A helical surface rich in alanine poses a particular problem of recognition: its small methyl groups offer little to grip, while the charged and polar side chains among them are costly to strip of water. The site considered here, on the bacterial regulatory protein TetR, is such a surface.

The target sequence is: MGRRRQFDVDEALDAALRTFWEHGFEASSMHTLCEAMQLQPGSVYAAFGPKRDLFTAALRRYTETVSADAVRRITAPASGVQGLRDYFDHLIDAMVDGDRRWGCLITNSLVEFAARDPELSGMVGLHLANLRAAFEAALTRAAAAGELRPGAGAASADLLVAVVQGMNVLAKSRPGRERLRAVADSALAGLVAEPATASSAT

The starting design, an 84-residue minibinder, is: SDAALENQAQTFKFFLKANLEVLDPKSPEGKAIREFKKKVEKAGSAKDIAKISLELDKFFKEQGETSNMRAFFPSRVERVLASQ

Co-folded model of the target and the binder:
């Protein structure tokens, strides 16, 4: 596959991804997908196969781009609390001003397909497990640095994963920045130590 | 920096643990994760763990189903090692 051919494939797949993200699997006809991808149906079938295989390719693209970016933001700062804050700040911005107004393609797929599709359920499970692992890493660093309230730690990762899934659903109702910020702030306030508590640990 | 390598190593350990919890232990992916977890347990440094993560990424690229796993590995390990 040549450089120009590879470029066209990724652009076409990104268009399909956005169509599925906005409308869901069932509501996205092959006609609509082909129009969004700017390809003839024969070319789409040759490159990606039927709609279900195209959807799987879109989910993989999403995990390699959107999900990987989320994990990177959580884990990159040396301060675990800063990683959590950076992630929620970015998530809220994307929900208000970007493509996350459609929620999360992975979460949407879980709701649409539930346990009826083992391959999709496996992809969703891995996505959620890796988001949890990113939160566990940030929380572990934060605990070691005395930045967490008593009782908060790596086990609180499950709470944060659940909060994110709730925010993904809420984003689809266009709740506004203040409502989304209030959810994130409330979740973090339950975990993050007061500055005086952190300094008293000396 | 050393702090960046330590953070990457810790993140990779959590990803190995999380993947073992959800993958079929008899699958090629499950077997690989278990073997690489053993390598990480024997590793002497965060730099060695970073190199192990690159080996696992290469293994999954060769399996043809690596997209399920690659999105969840720290893909910036080579940049961190190069900055040393």
């Amino acid at each position: 596959m040549g450089r120009r051919r590879q470029f066209d494939v990724d652009e076409a797949l990104d268009a399909a991804l956005r169509t599925f993200w906005e409308h869901g699997f069932e509501a996205s006809s092959m006609h609509t997908l082909c129009e969004a991808m700017q390809l003839q149906p024969g070319s789409v079938y040759a490159a990606f196969g039927p709609k279900r295989d195209l959807f799987t390719a879109a989910l993989r693209r999403y995990t390699e781009t959107v999900s990987a970016d989320a994990v990177r933001r959580i884990t990159a700062p040396a301060s675990g609390v800063q990683g959590l804050r950076d992630y929620f700040d970015h998530l809220i911005d994307a929900m208000v001003d970007g493509d996350r107004r459609w929620g999360c393609l992975i979460t949407n797929s879980l709701v649409e397909f539930a346990a009826r599709d083992p391959e999709l359920s496996g992809m969703v499970g891995l996505h959620l497990a890796n988001l949890r692992a990113a939160f566990e890493a940030a929380l572990t660093r934060a605990a070691a640095a005395g930045e967490l309230r008593p009782g908060a730690g790596a086990a609180s990762a499950d709470l944060l994963v659940a909060v994110v899934q709730g925010m993904n659903v809420l984003a689809k109702s266009r709740p506004g920045r203040e409502r989304l910020r209030a959810v994130a702030d409330s979740a973090l306030a339950g975990l993050v130590a007061e500055p005086a508590t952190a300094s008293s640990a000396t | 920096s050393d702090a960046a390598l330590e953070n990457q190593a810790q993140t990779f350990k959590f990803f190995l643990k999380a993947n073992l919890e959800v993958l079929d232990p008899k699958s090629p992916e499950g077997k690989a994760i278990r073997e690489f977890k053993k390598k990480v347990e024997k590793a002497g440094s965060a730099k060695d763990i970073a190199k192990i993560s690159l080996e696992l990424d290469k293994f999954f690229k060769e399996q043809g189903e690596t997209s399920n796993m690659r999105a969840f590995f720290p893909s910036r390990v080579e940049r961190v090692l190069a900055s040393q």

Every structure and outcome below is computed rather than measured, each effect coming from a comparison of predicted interfaces. The starting design has no reliably predicted position on the target. It serves as the current lead until a variant surpasses it.

The substitutions p.Phe14Asn and p.Phe15Ala remove adjacent aromatic rings from the binder's first helix, where no contacts can yet be assigned. Assessed together, they are predicted to underperform the current lead. The variant cannot be placed reliably either, so loss of nonpolar surface is only a tentative explanation.

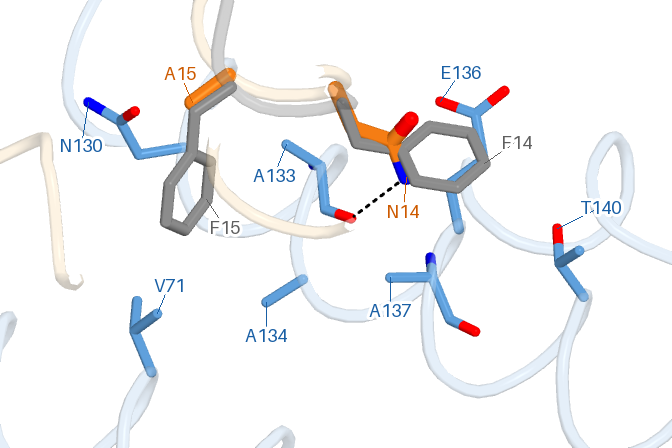
Substitutions p.Phe14Asn and p.Phe15Ala, with old side chains gray, new ones orange, and target residues, including Val71, Ala133 and Ala137, blue. These views use one predicted model apiece and draw its polar contacts as dashes; the text follows the consensus of the predictions, so the two can differ.

The pair p.Phe72Leu and p.Ser75Asp alters a binder loop and the fourth helix, again without assignable starting contacts. The binder carrying both outperforms the current lead in predicted binding and replaces it. A defined arrangement emerges, with binder Leu72 against target Val71 and Asn130. Binder Asp75 has no steady partner, and this comparison alone cannot apportion the gain.

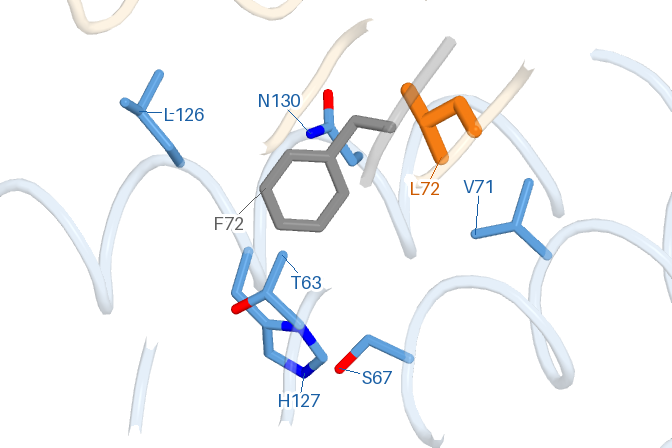
Substitution p.Phe72Leu beside target Thr63, Ser67, Val71 and Asn130.

With p.Phe14Lys, a flexible cation replaces a ring that lies across target Ala133, Glu136, Ala137 and Thr140. Computed against the current lead, the outcome is strongly negative for binding. No dependable arrangement survives. The ring probably covers the small alanine side chains in a way that lysine cannot, even with a glutamate nearby.

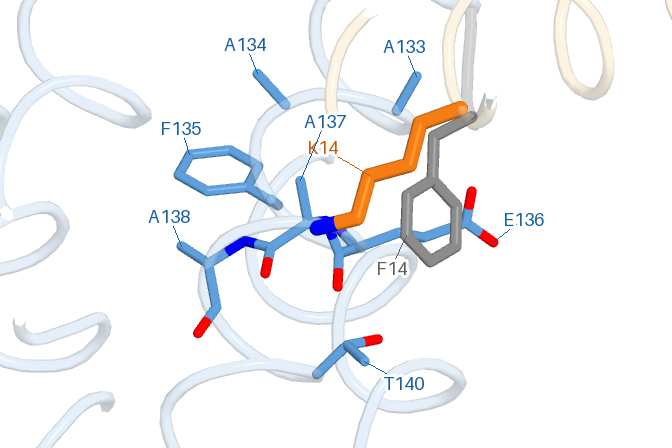
Substitution p.Phe14Lys, laid onto the earlier design's pose, near target Ala133, Glu136, Ala137 and Thr140.

Farther along the first helix, p.Ala18Phe and p.Val22Phe enlarge residues that both touch target Ala129, the valine also reaching Leu126. In short, binding is expected to be far worse. The binder loses its defined placement, plausibly because the helices approach too closely to admit one or both rings.

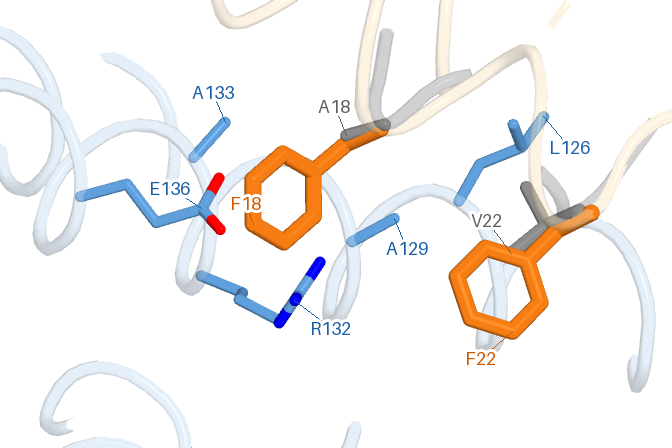
Substitutions p.Ala18Phe and p.Val22Phe, laid onto the earlier design's pose, near target Leu126, Ala129 and Arg132.

The substitution p.Val22Ser makes that same valine position polar, while p.Ser67Tyr enlarges a loop residue that grazes target Arg60 and Glu64. On assessment, predicted binding falls far below that of the current lead. The variant has no trustworthy placement; lost nonpolar packing, crowding at the loop, or both could be responsible.

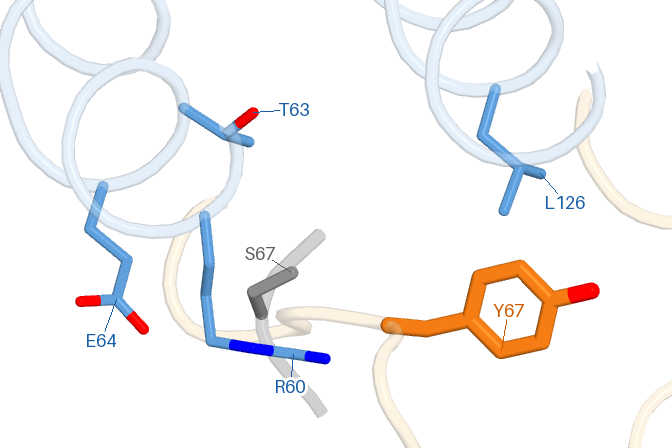
Substitution p.Ser67Tyr, laid onto the earlier design's pose, near target Arg60, Thr63 and Glu64.

Alone, p.Val22Ala trims the side chain facing target Leu126 and Ala129. This binder roughly matches the current lead in modelled binding and is not carried forward. Its alanine still meets target Leu126 but not Ala129, and the binder's loop loses contacts with target Leu126 and Thr63. A small nonpolar group appears sufficient here.

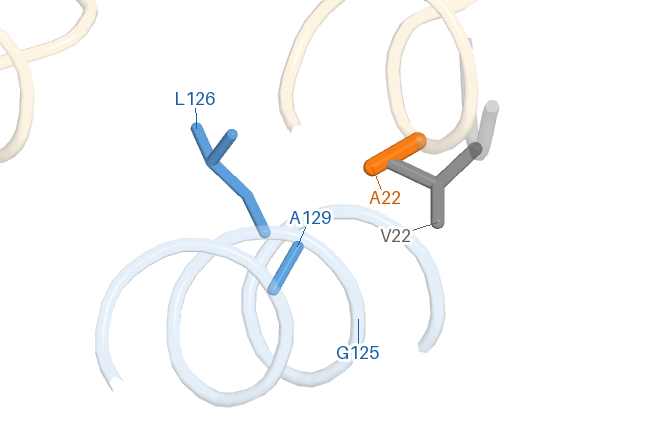
Substitution p.Val22Ala beside target Gly125, Leu126 and Ala129.

In another variant, p.Phe14Tyr adds a hydroxyl to the ring over target Ala133 and Ala137, and p.Ala18Met lengthens the residue against target Ala129. The computed comparison with the current lead is strongly unfavorable. The complex becomes uncertain, perhaps because the hydroxyl is costly to bury or the methionine lacks room.

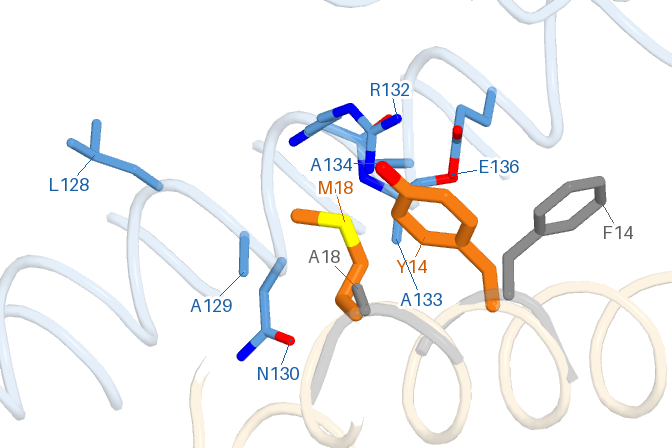
Substitutions p.Phe14Tyr and p.Ala18Met, laid onto the earlier design's pose, near target Ala129, Ala133 and Glu136.

The reversion p.Leu72Phe restores the original ring where leucine touches target Val71 and Asn130. Briefly put, little change in binding is expected, and leucine stays. The ring keeps those partners and adds target Thr63, Ser67 and Ala68, without evident benefit. Because this variant differs from the start only by p.Ser75Asp, the aspartate appears to account for the earlier gain, though its contacts do not explain how.

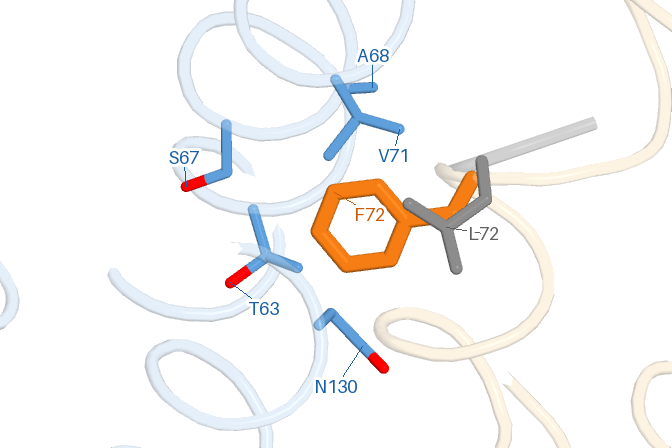
Substitution p.Leu72Phe among target Thr63, Ser67, Ala68, Val71 and Asn130.

The pair p.Phe14Ser and p.Phe15Leu replaces both the ring over target Ala137 and its neighbor, which rests against target Val71, Asn130, Ala133 and Ala134. When assessed, the binder is predicted to underperform the current lead. Its position is no longer well defined, consistent with a need for the ring at binder position 14, although either substitution may contribute.

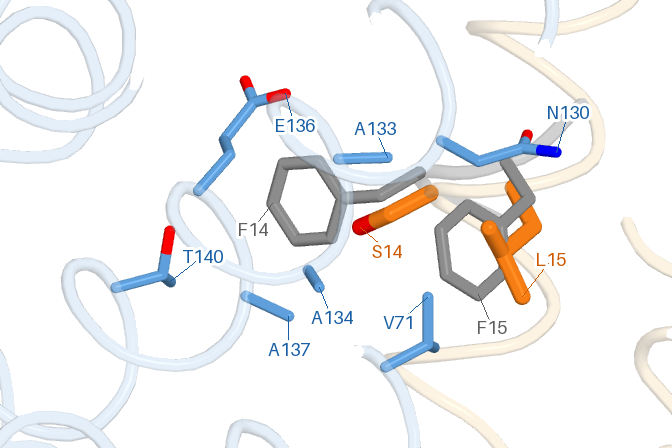
Substitutions p.Phe14Ser and p.Phe15Leu near target Val71, Asn130, Ala133 and Ala137.

With p.Gln10Met and p.Phe14Ala, a first-helix glutamine that brushes target Thr140 becomes nonpolar, and the ring over target Ala133 and Ala137 shrinks to a methyl group. The resulting binder trails the current lead in predicted binding. No secure placement is found, suggesting that methionine one turn away cannot stand in for the ring.

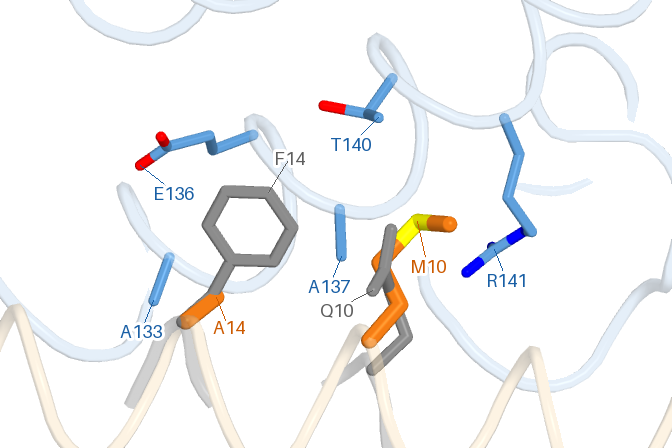
Substitutions p.Gln10Met and p.Phe14Ala near target Ala133, Ala137, Thr140 and Arg141.

The substitution p.Glu65Phe exchanges an acidic loop residue, which has no steady target partner, for an aromatic one. Computed against the current lead, the outcome is positive for binding, and the variant takes over. The phenylalanine also lacks a partner, but contacts shift elsewhere: binder Gln10, Thr66 and Asn68 gain packing against target Thr140, Arg60 and Asn130, respectively, while some other loop contacts lapse. The benefit may be indirect, through loop shape or the removal of charge.

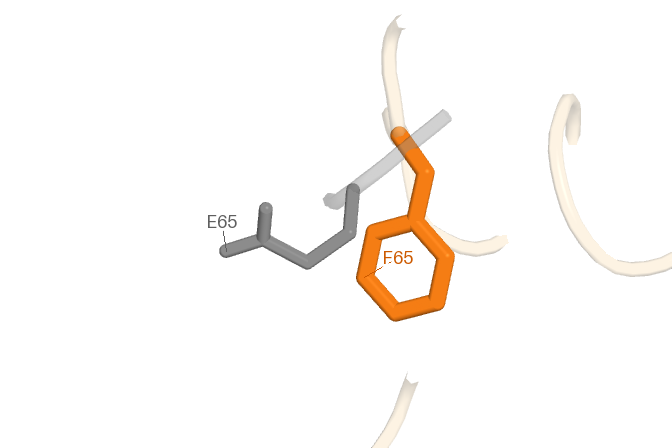
Substitution p.Glu65Phe, with no target residue close enough to be drawn.

Next, p.Phe15Tyr adds a hydroxyl to the ring beside target Val71 and Ala134, and p.Ala71Leu enlarges a binder loop residue resting on target Ala68. In brief, far worse binding is expected. The binder cannot be positioned with confidence, and overfilling at either contact is a reasonable inference.

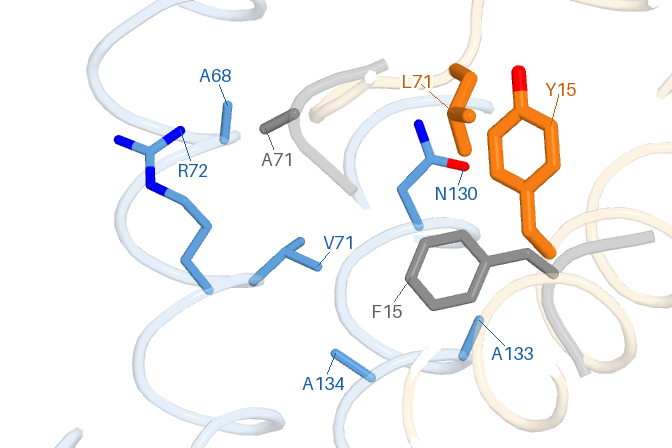
Substitutions p.Phe15Tyr and p.Ala71Leu near target Ala68, Val71, Asn130 and Ala134.

The substitution p.Phe15Ala removes that same ring, while p.Arg76Glu reverses the charge of a fourth-helix residue hydrogen-bonded to target Thr75. Assessed as a pair, they are predicted to outperform the current lead, and both are retained. Binder Ala15 only skims target Asn130 and Ala133, and Glu76 has no steady partner, but binder Asn7 gains hydrogen bonds to the target backbone at Thr75 and Pro77. The first helix may settle differently. Neither substitution can be credited alone, although the ring at position 15 is dispensable in this setting.

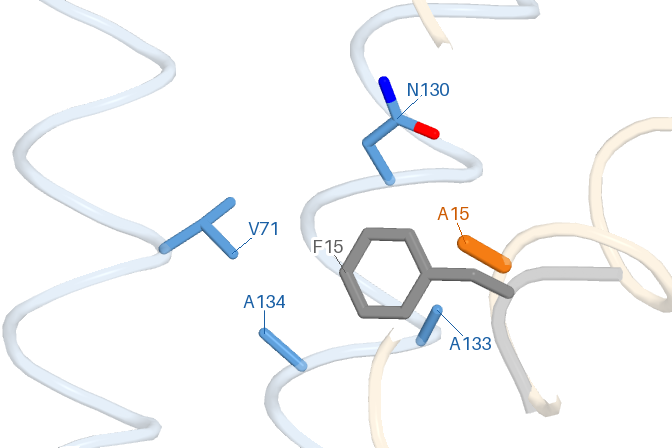
Substitution p.Phe15Ala beside target Val71, Asn130, Ala133 and Ala134.

With p.Ala15Ile and p.Arg70Ala, that lightly engaged alanine grows, and a loop arginine that forms a salt bridge with target Glu64 is cut short. The binder carrying both exceeds the current lead in modelled binding and succeeds it. Binder Ile15 rests on target Ala133, while Ala70 makes no steady contact. Binder Gln8 and Thr11 gain packing against target Thr75, and binder Val22 regains target Ala129, although the Asn7 hydrogen bonds disappear. Better seating of the helix may outweigh the lost polar interactions.

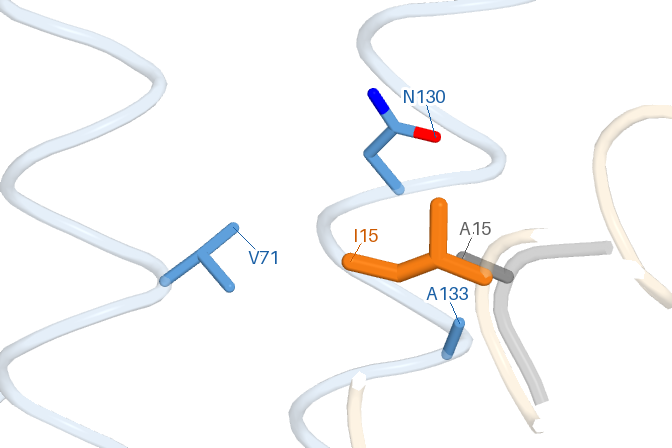
Substitution p.Ala15Ile beside target Val71, Asn130 and Ala133.

The substitution p.Thr11His replaces a first-helix threonine that hydrogen-bonds to target Thr75 and nestles against it and Ala134. Put simply, the prediction is far weaker binding. Histidine touches both residues but loses the hydrogen bond, and the binder shifts. A new salt bridge from binder Glu21 to target Arg132 accompanies the loss of binder Thr66 from target Arg60 and Glu64. The imidazole is probably too large for a space suited to threonine.

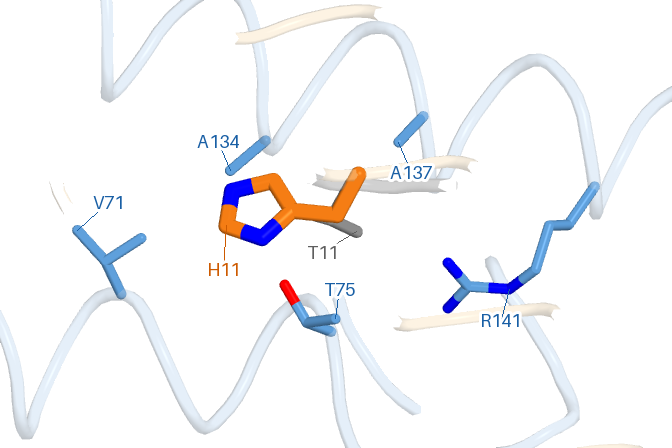
Substitution p.Thr11His near target Val71, Thr75 and Ala134.

The reversions p.Ala70Arg and p.Leu72Phe replace a loop alanine without steady contacts and the leucine touching target Val71. Computed against the current lead, the outcome is negative for binding. The salt bridge to target Glu64 returns, but the phenylalanine finds no steady partner, and binder Gln8 and Thr11 lose their packing against target Thr75. The loop changes may unseat the first helix, though their separate effects are unresolved.

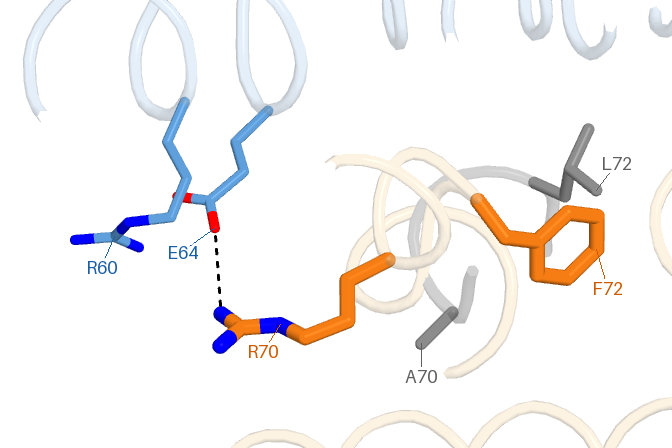
Substitutions p.Ala70Arg and p.Leu72Phe near target Arg60 and Glu64, with the old binder laid onto the new pose.

The best design overall carries p.Phe15Ile, p.Glu65Phe, p.Arg70Ala, p.Phe72Leu, p.Ser75Asp and p.Arg76Glu. It is predicted to bind far better than the start, with a confidently modelled interface.

Its sequence is: SDAALENQAQTFKFILKANLEVLDPKSPEGKAIREFKKKVEKAGSAKDIAKISLELDKFFKEQGFTSNMAALFPDEVERVLASQ

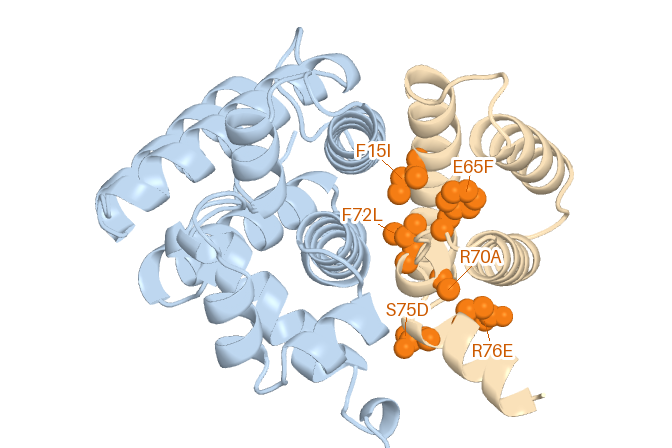
The whole final complex, with the target pale blue, the binder pale orange, and side chains that differ from the start as orange spheres.

The predictions favor a binder whose first helix lies close along the target's alanine-rich surface. Binder Phe14 covers target Ala133, Glu136, Ala137 and Thr140, and every variant replacing it fares worse. Binder position 11 suits a compact hydrogen-bonding residue against target Thr75, and position 15 accommodates isoleucine against target Ala133. Positions 18 and 22 suit small nonpolar side chains facing target Ala129 and Leu126. In the loop, binder Thr66, Ser67 and Asn68 engage target Glu64, and binder Leu72 meets target Val71, with no need for a salt bridge from position 70.

The predictions also favor binder Phe65 and Asp75, although neither steadily touches the target. They disfavor lysine at binder position 14, histidine at 11 and, on the evidence of paired substitutions only, added bulk at 18, 22, 67 or 71.